Q: What is the target, and where does the binder sit on it? These are my starting sequences.

Target: MTVQTFIPDQSITLTPAAIKHMAAEVSKQDGASAVRISVKPSGCSGFMYDMELVSAPQTDDITIQAADNLTVYLAQDSLTILQGTELDYVKQGLNSILQFRNPNATSECGCGESFSVTK

Minibinder, 73 residues: SNFRRHVYLSPRYRRLARKSPEARRKVEAAMREAEARNGGGYSPEDMRNINQIIMYLRFENDRLLDADADDDQ

In silico complex, binder last:
Amino acid sequence: MTVQTFIPDQSITLTPAAIKHMAAEVSKQDGASAVRISVKPSGCSGFMYDMELVSAPQTDDITIQAADNLTVYLAQDSLTILQGTELDYVKQGLNSILQFRNPNATSECGCGESFSVTK
Amino acid sequence: SNFRRHVYLSPRYRRLARKSPEARRKVEAAMREAEARNGGGYSPEDMRNINQIIMYLRFENDRLLDADADDDQ
Repeated sequence: MTVQTFIPDQSITLTPAAIKHMAAEVSKQDGASAVRISVKPSGCSGFMYDMELVSAPQTDDITIQAADNLTVYLAQDSLTILQGTELDYVKQGLNSILQFRNPNATSECGCGESFSVTK
Repeated sequence: SNFRRHVYLSPRYRRLARKSPEARRKVEAAMREAEARNGGGYSPEDMRNINQIIMYLRFENDRLLDADADDDQ
């Protein structure tokens, strides 16, 4: 069996903690088979992250097999903004934070909901 | 101007809070904790973290949101 080698910063990476918790959410939802990740424009002239449980990819989605039990679809038009991002799961107080550690993000607008990129 | 009002007006939060009283409580607790740390305000890190908390709570409750919603507008 030959493992395909990819340049690590051409897509996103997920930590083992992120994989565990995202896979658990997929398994809880009847009909869901994967998580779809994208960015979308924000009213603050930037972008915000979006995550959804889905049953199938959209046309042109990039497929990332993060683990045997976790498939992630990445919106193709979000790849330039998201590439190199690491997703990590962290508990703080009563809440869980799924952190997007995105090397392309330069600043956030004052609302904290959106971010800007260098390009 | 104020972050709490921004959150309450956000469609992402309002849909979540309507369908999950528990998620509403968690977001409100996070906002209160941030305000306590900052004398009534929010640091940029707090604002980022609360928005990511909302995103993850929506993800955890997606079976409630996706099953009911056809609105993608």

A: The target is an iron-sulfur cluster assembly accessory protein from Gammaproteobacteria. Its site spans strands bearing Met51, Leu53, Ile97 and Leu98, a helix bearing Glu25, and a loop including Glu108 to Glu113. The binder's fourth helix supplies most of the contacts. All structures and outcomes here come from computational prediction, not measurement.

Q: True or false: the E60L variant is predicted to bind less tightly than the starting design.

A: False; predicted binding is roughly equal. Glu60, on the binder's fourth helix, lies against the target's like-charged Glu25. Leucine keeps the contact without the charge, yet brings no clear benefit. Only swaps that improve the prediction are carried forward, so the start stands.

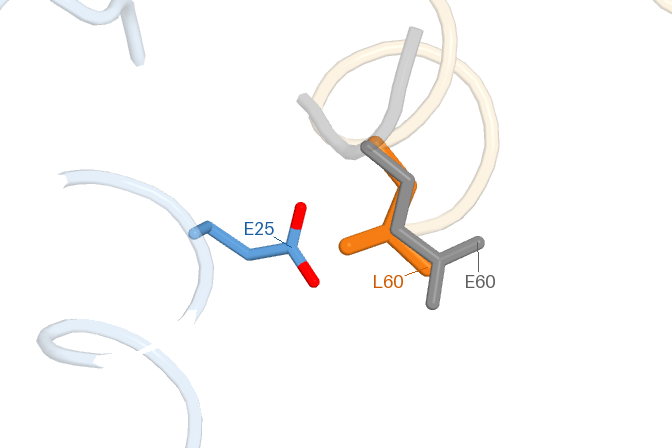
E60L beside target Glu25, with the old side chain gray, the new one orange and the target blue. The close-ups each come from a single predicted structure, whose polar contacts are dashed; the description keeps to bonds found in a majority of the models.

Q: I'm tempted to drop I53W from the panel. Would I miss a better predicted binder?

A: No, drop it; predicted binding declines. The binder's Ile53, on the fourth helix, rests against target Asn95 and Ile97. With tryptophan there is no reliable pose, so its large ring may not fit that space.

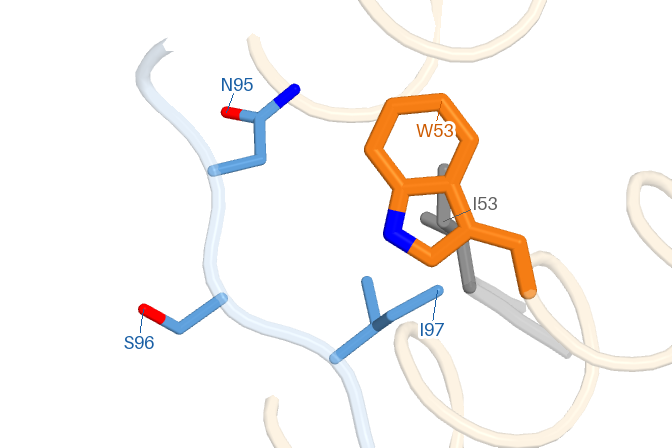
I53W with target Asn95, Ser96 and Ile97.

Q: Is F59N predicted to bind better, worse or the same as the best design so far?

A: Worse. Phe59 reaches from the binder's fourth helix to target Glu25, Val35, Met51 and Leu53, and the asparagine variant cannot be placed with confidence. A small polar amide is probably a poor substitute for an aromatic ring on this mostly hydrophobic patch.

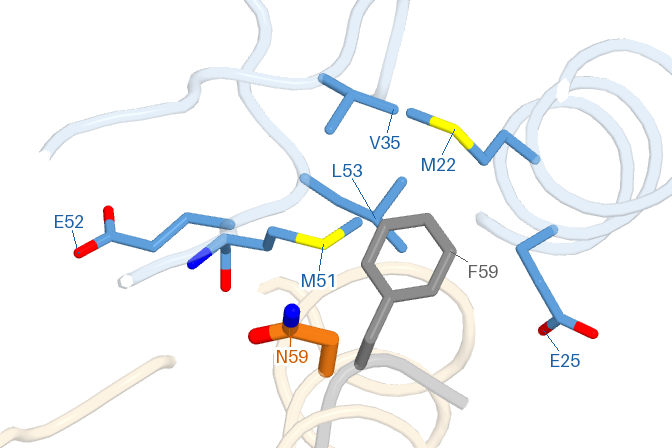
F59N, laid onto the earlier design's pose, with target residues including Glu25, Val35, Met51 and Leu53.

Q: True or false: P44H weakens predicted binding.

A: False; it is roughly equal. Proline and histidine alike only graze target Glu108 from the fourth helix, which suggests that this position contributes little.

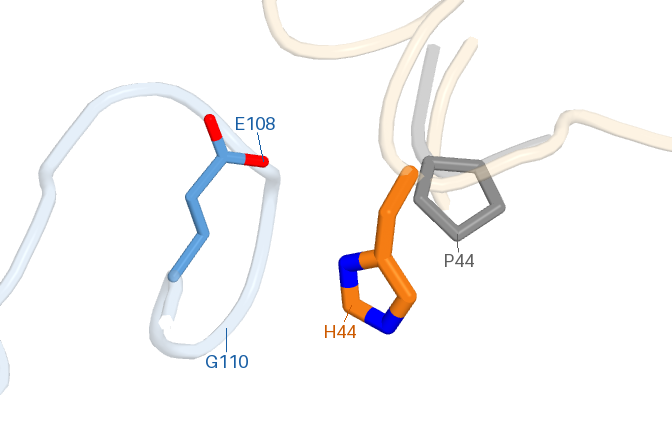
P44H near target Glu108 and Gly110.

Q: Would leaving out D62Q mean missing a better predicted binder?

A: Yes, keep it; predicted binding is far better, making this the best design so far. Asp62, on the binder's fourth helix, hardly reaches target Leu53. Glutamine lies against target Glu52 and Leu53 and hydrogen-bonds to the latter's backbone. Its extra length and ability to donate a hydrogen bond probably help, as may the loss of a negative charge near Glu52.

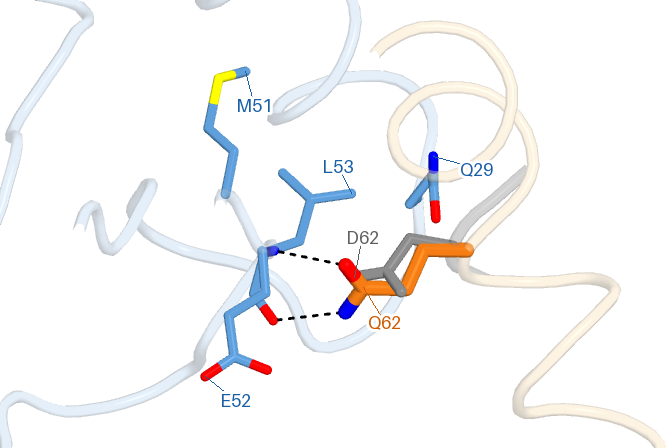
D62Q with target Gln29, Met51, Glu52 and Leu53.

Q: With D62Q in place, is I53L better, worse or the same?

A: About the same in predicted binding. Leucine, similar to isoleucine in size and hydrophobicity, still meets target Asn95 and Ile97. Binder Gln52 gains a hydrogen bond to the backbone of target Phe100, but that brings no clear advantage, and Ile53 stays.

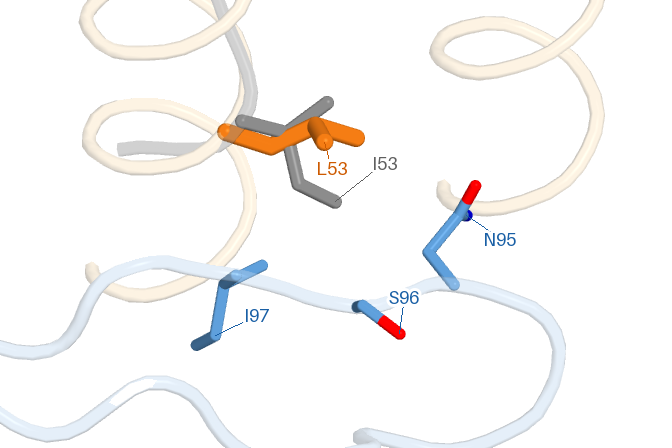
I53L with target Asn95, Ser96 and Ile97.

Q: True or false: R37G is expected to bind less tightly than the best design so far.

A: False; the two are about level. Arg37, on the binder's third helix, only brushes target Gln92, and glycine makes no lasting contact. Some contacts shift elsewhere, but the arginine appears dispensable.

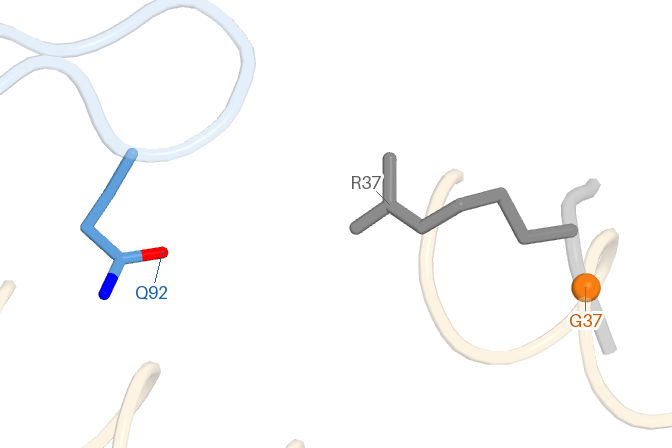
R37G near target Gln92.

Q: I'm inclined to drop F59R. Would I lose an improvement?

A: No, drop it; predicted binding is far worse. Binder Phe59 sits among target Glu25, Val35, Met51, Glu52 and Leu53, whereas arginine yields no trustworthy pose. Despite the nearby glutamates, burying a charge among hydrophobic side chains is probably costly. Together with F59N, this suggests that the patch needs a nonpolar partner.

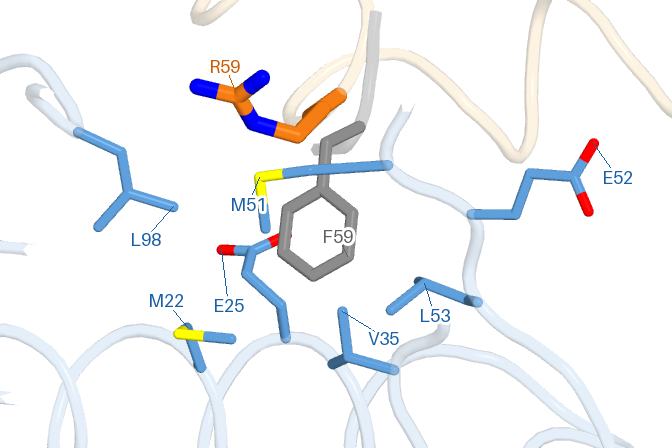
F59R with target residues including Glu25, Val35, Met51, Glu52 and Leu53.

Q: Is E60L better, worse or the same now that the binder carries Gln62?

A: Worse, in this round's prediction. Leucine again touches target Glu25 and removes the like-charge pairing. Elsewhere, binder Tyr56 trades target Tyr89 for Ile97, while binder Asn49 and Arg63 lose target Ile97 and Gln29 respectively. Those shifts may contribute; in neither background does relieving the apparent repulsion with leucine help.

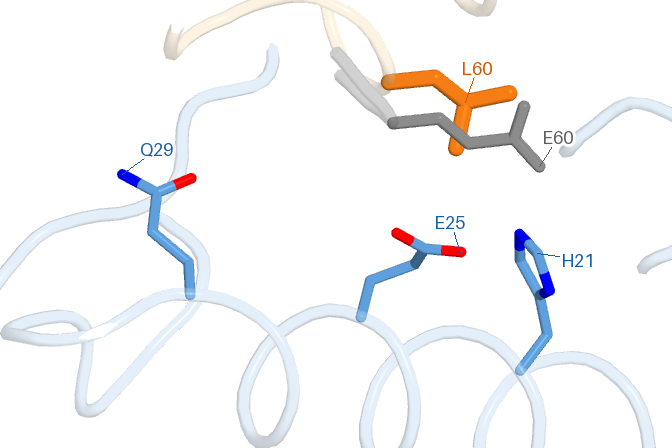
E60L with target His21, Glu25 and Gln29.

Q: True or false: N49Q lowers predicted affinity.

A: True. Asn49, on the binder's fourth helix, touches target Ile97, while the longer glutamine meets Gln92 instead. Other contacts come and go, with binder Ile53 leaving target Asn95 and binder Met55 gaining target Met51, so no single cause stands out.

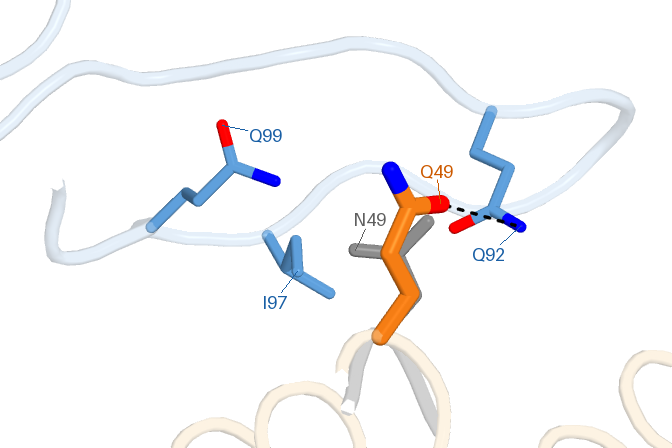
N49Q with target Gln92, Ile97 and Gln99.

Q: If I skip K26N, do I miss a better predicted binder?

A: No; predicted binding falls. Lys26, on the binder's third helix, makes a backbone hydrogen bond to target Asn95, and asparagine keeps it, so that contact doesn't explain the decline. Asparagine's lower tendency to form helices is one possible reason.

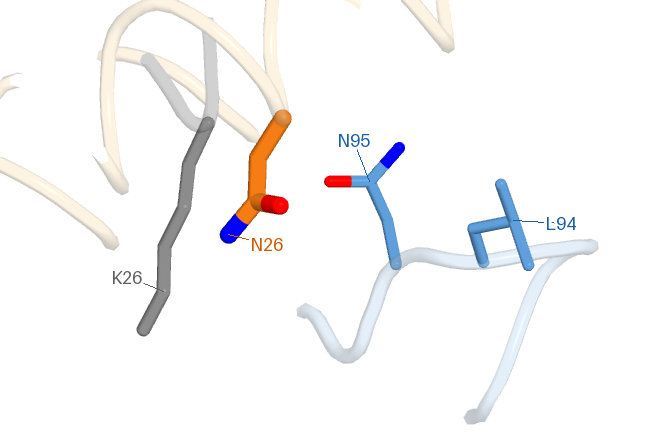
K26N with target Leu94 and Asn95.

Q: How does Y56T compare with the best design so far: better, worse or the same?

A: Better in predicted binding, so it is carried forward with D62Q. Tyr56, on the binder's fourth helix, lies against target Tyr89, Ser96 and Leu98. Threonine contacts target Ile97 and Leu98 and hydrogen-bonds to the Leu98 backbone. A short side chain bearing a hydroxyl plausibly suits this strand better. Elsewhere, binder Phe59 gains target Met22 and loses Glu52, and binder Lys26 gives up its bond to target Asn95.

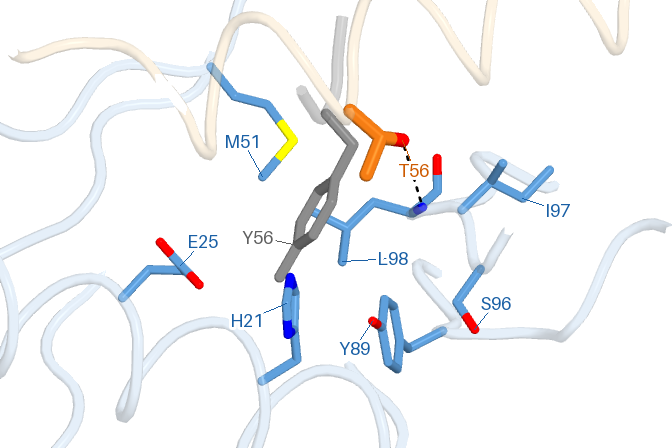
Y56T with target residues including Tyr89, Ser96, Ile97 and Leu98.

Q: True or false: adding H6R to Y56T+D62Q loosens predicted binding.

A: True. His6, on the binder's first helix, rests on target Cys111 and hydrogen-bonds to Glu113. Arginine could in principle pair with that glutamate, but holds no consistent target contact. The compact histidine ring seems a better geometric match for this loop.

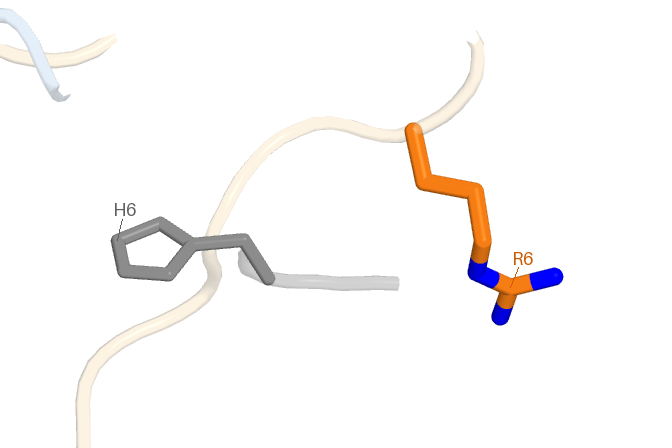
H6R, with the old binder laid onto the new pose and no target residue close enough to draw.

Q: Would dropping N51Q cost me a better binder?

A: No, it is predicted to bind about the same. On the fourth helix, both amides lie against target Gly112 and Glu113. Asparagine hydrogen-bonds to the target backbone at Gly112 and glutamine at Cys111, apparently an even exchange, so the binder keeps Asn51.

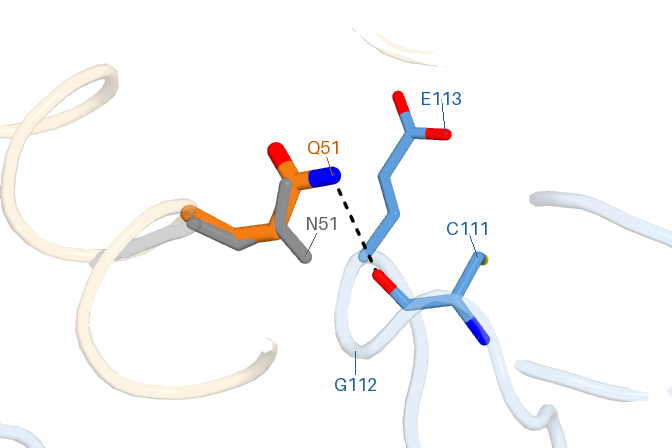
N51Q with target Cys111, Gly112 and Glu113.

Q: Is I53L better, worse or the same on top of Y56T+D62Q?

A: Better, by prediction, and it joins the best design so far. Leucine touches target Asn95 and Ile97 just as isoleucine does, and binder Gln52 loses its contact with Ile97, so the contacts don't account for the gain. The swap is neutral alongside binder Tyr56, which suggests that Thr56, a helical turn away, changes which shape fits best.

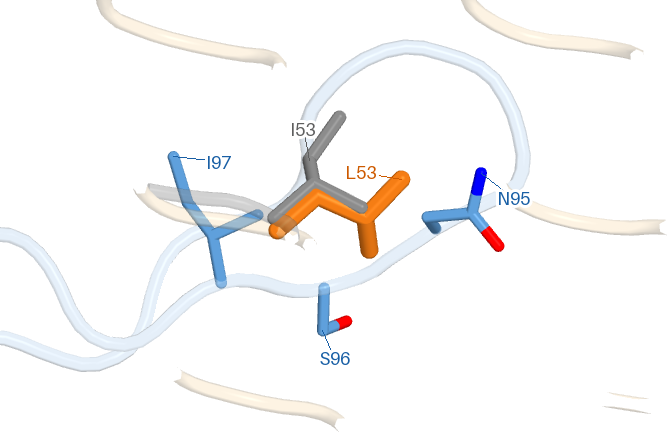
I53L beside target Asn95, Ser96 and Ile97.

Q: True or false: P44N is modelled as binding less tightly than that design.

A: False; it is roughly equal. Asparagine, like proline, only skims target Glu108, and its amide gains no hydrogen bond to the target.

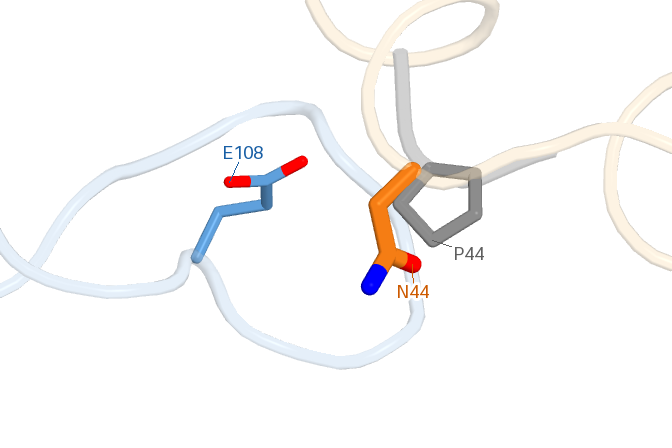
P44N near target Glu108.

Q: I'm tempted to leave out P44A. Would I miss a gain?

A: No, predicted binding is about the same. Alanine loses proline's faint contact with target Glu108, while binder Gln52 gains a hydrogen bond to the backbone of target Phe100. As with histidine and asparagine, position 44 seems too peripheral to matter much.

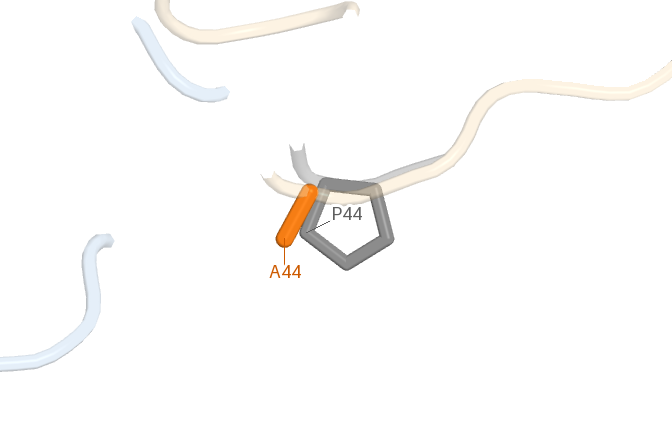
P44A, with no target residue close enough to draw.

Q: Which design ranks best overall?

A: I53L+Y56T+D62Q, which has a confidently modelled interface and is predicted to bind far better than the start.

Its sequence is: SNFRRHVYLSPRYRRLARKSPEARRKVEAAMREAEARNGGGYSPEDMRNINQLIMTLRFENQRLLDADADDDQ

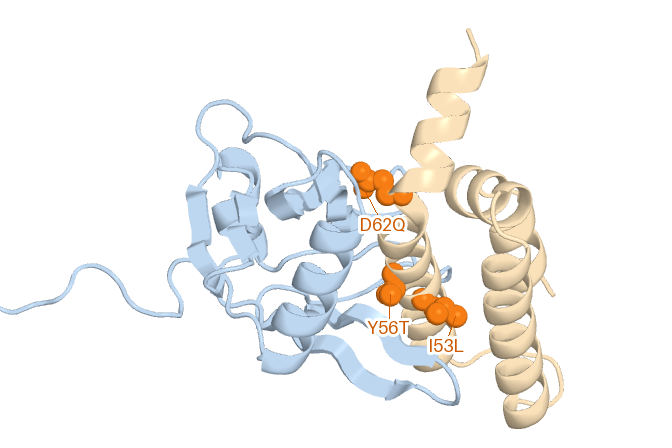
The whole final complex, with the target pale blue, the binder pale orange and the side chains of I53L+Y56T+D62Q as orange spheres.

Q: What does this target want from a binder?

A: The predictions favor a fourth helix that combines hydrophobic packing with hydrogen bonds to the target's backbone. Binder Phe59 covers the patch around target Val35 and Met51, while binder Gln62 and Thr56 bond to the backbone of target Leu53 and Leu98 respectively. Binder position 53 suits a medium aliphatic side chain, preferably leucine once Thr56 is present. At the target's Cys111 loop, the predictions favor binder His6 and accept either amide at position 51.

Binder positions 37 and 44 tolerate the swaps tried. The predictions argue against polar or charged replacements for Phe59, tryptophan at 53 and arginine at 6, and, for less clear reasons, leucine at 60, glutamine at 49 and asparagine at 26.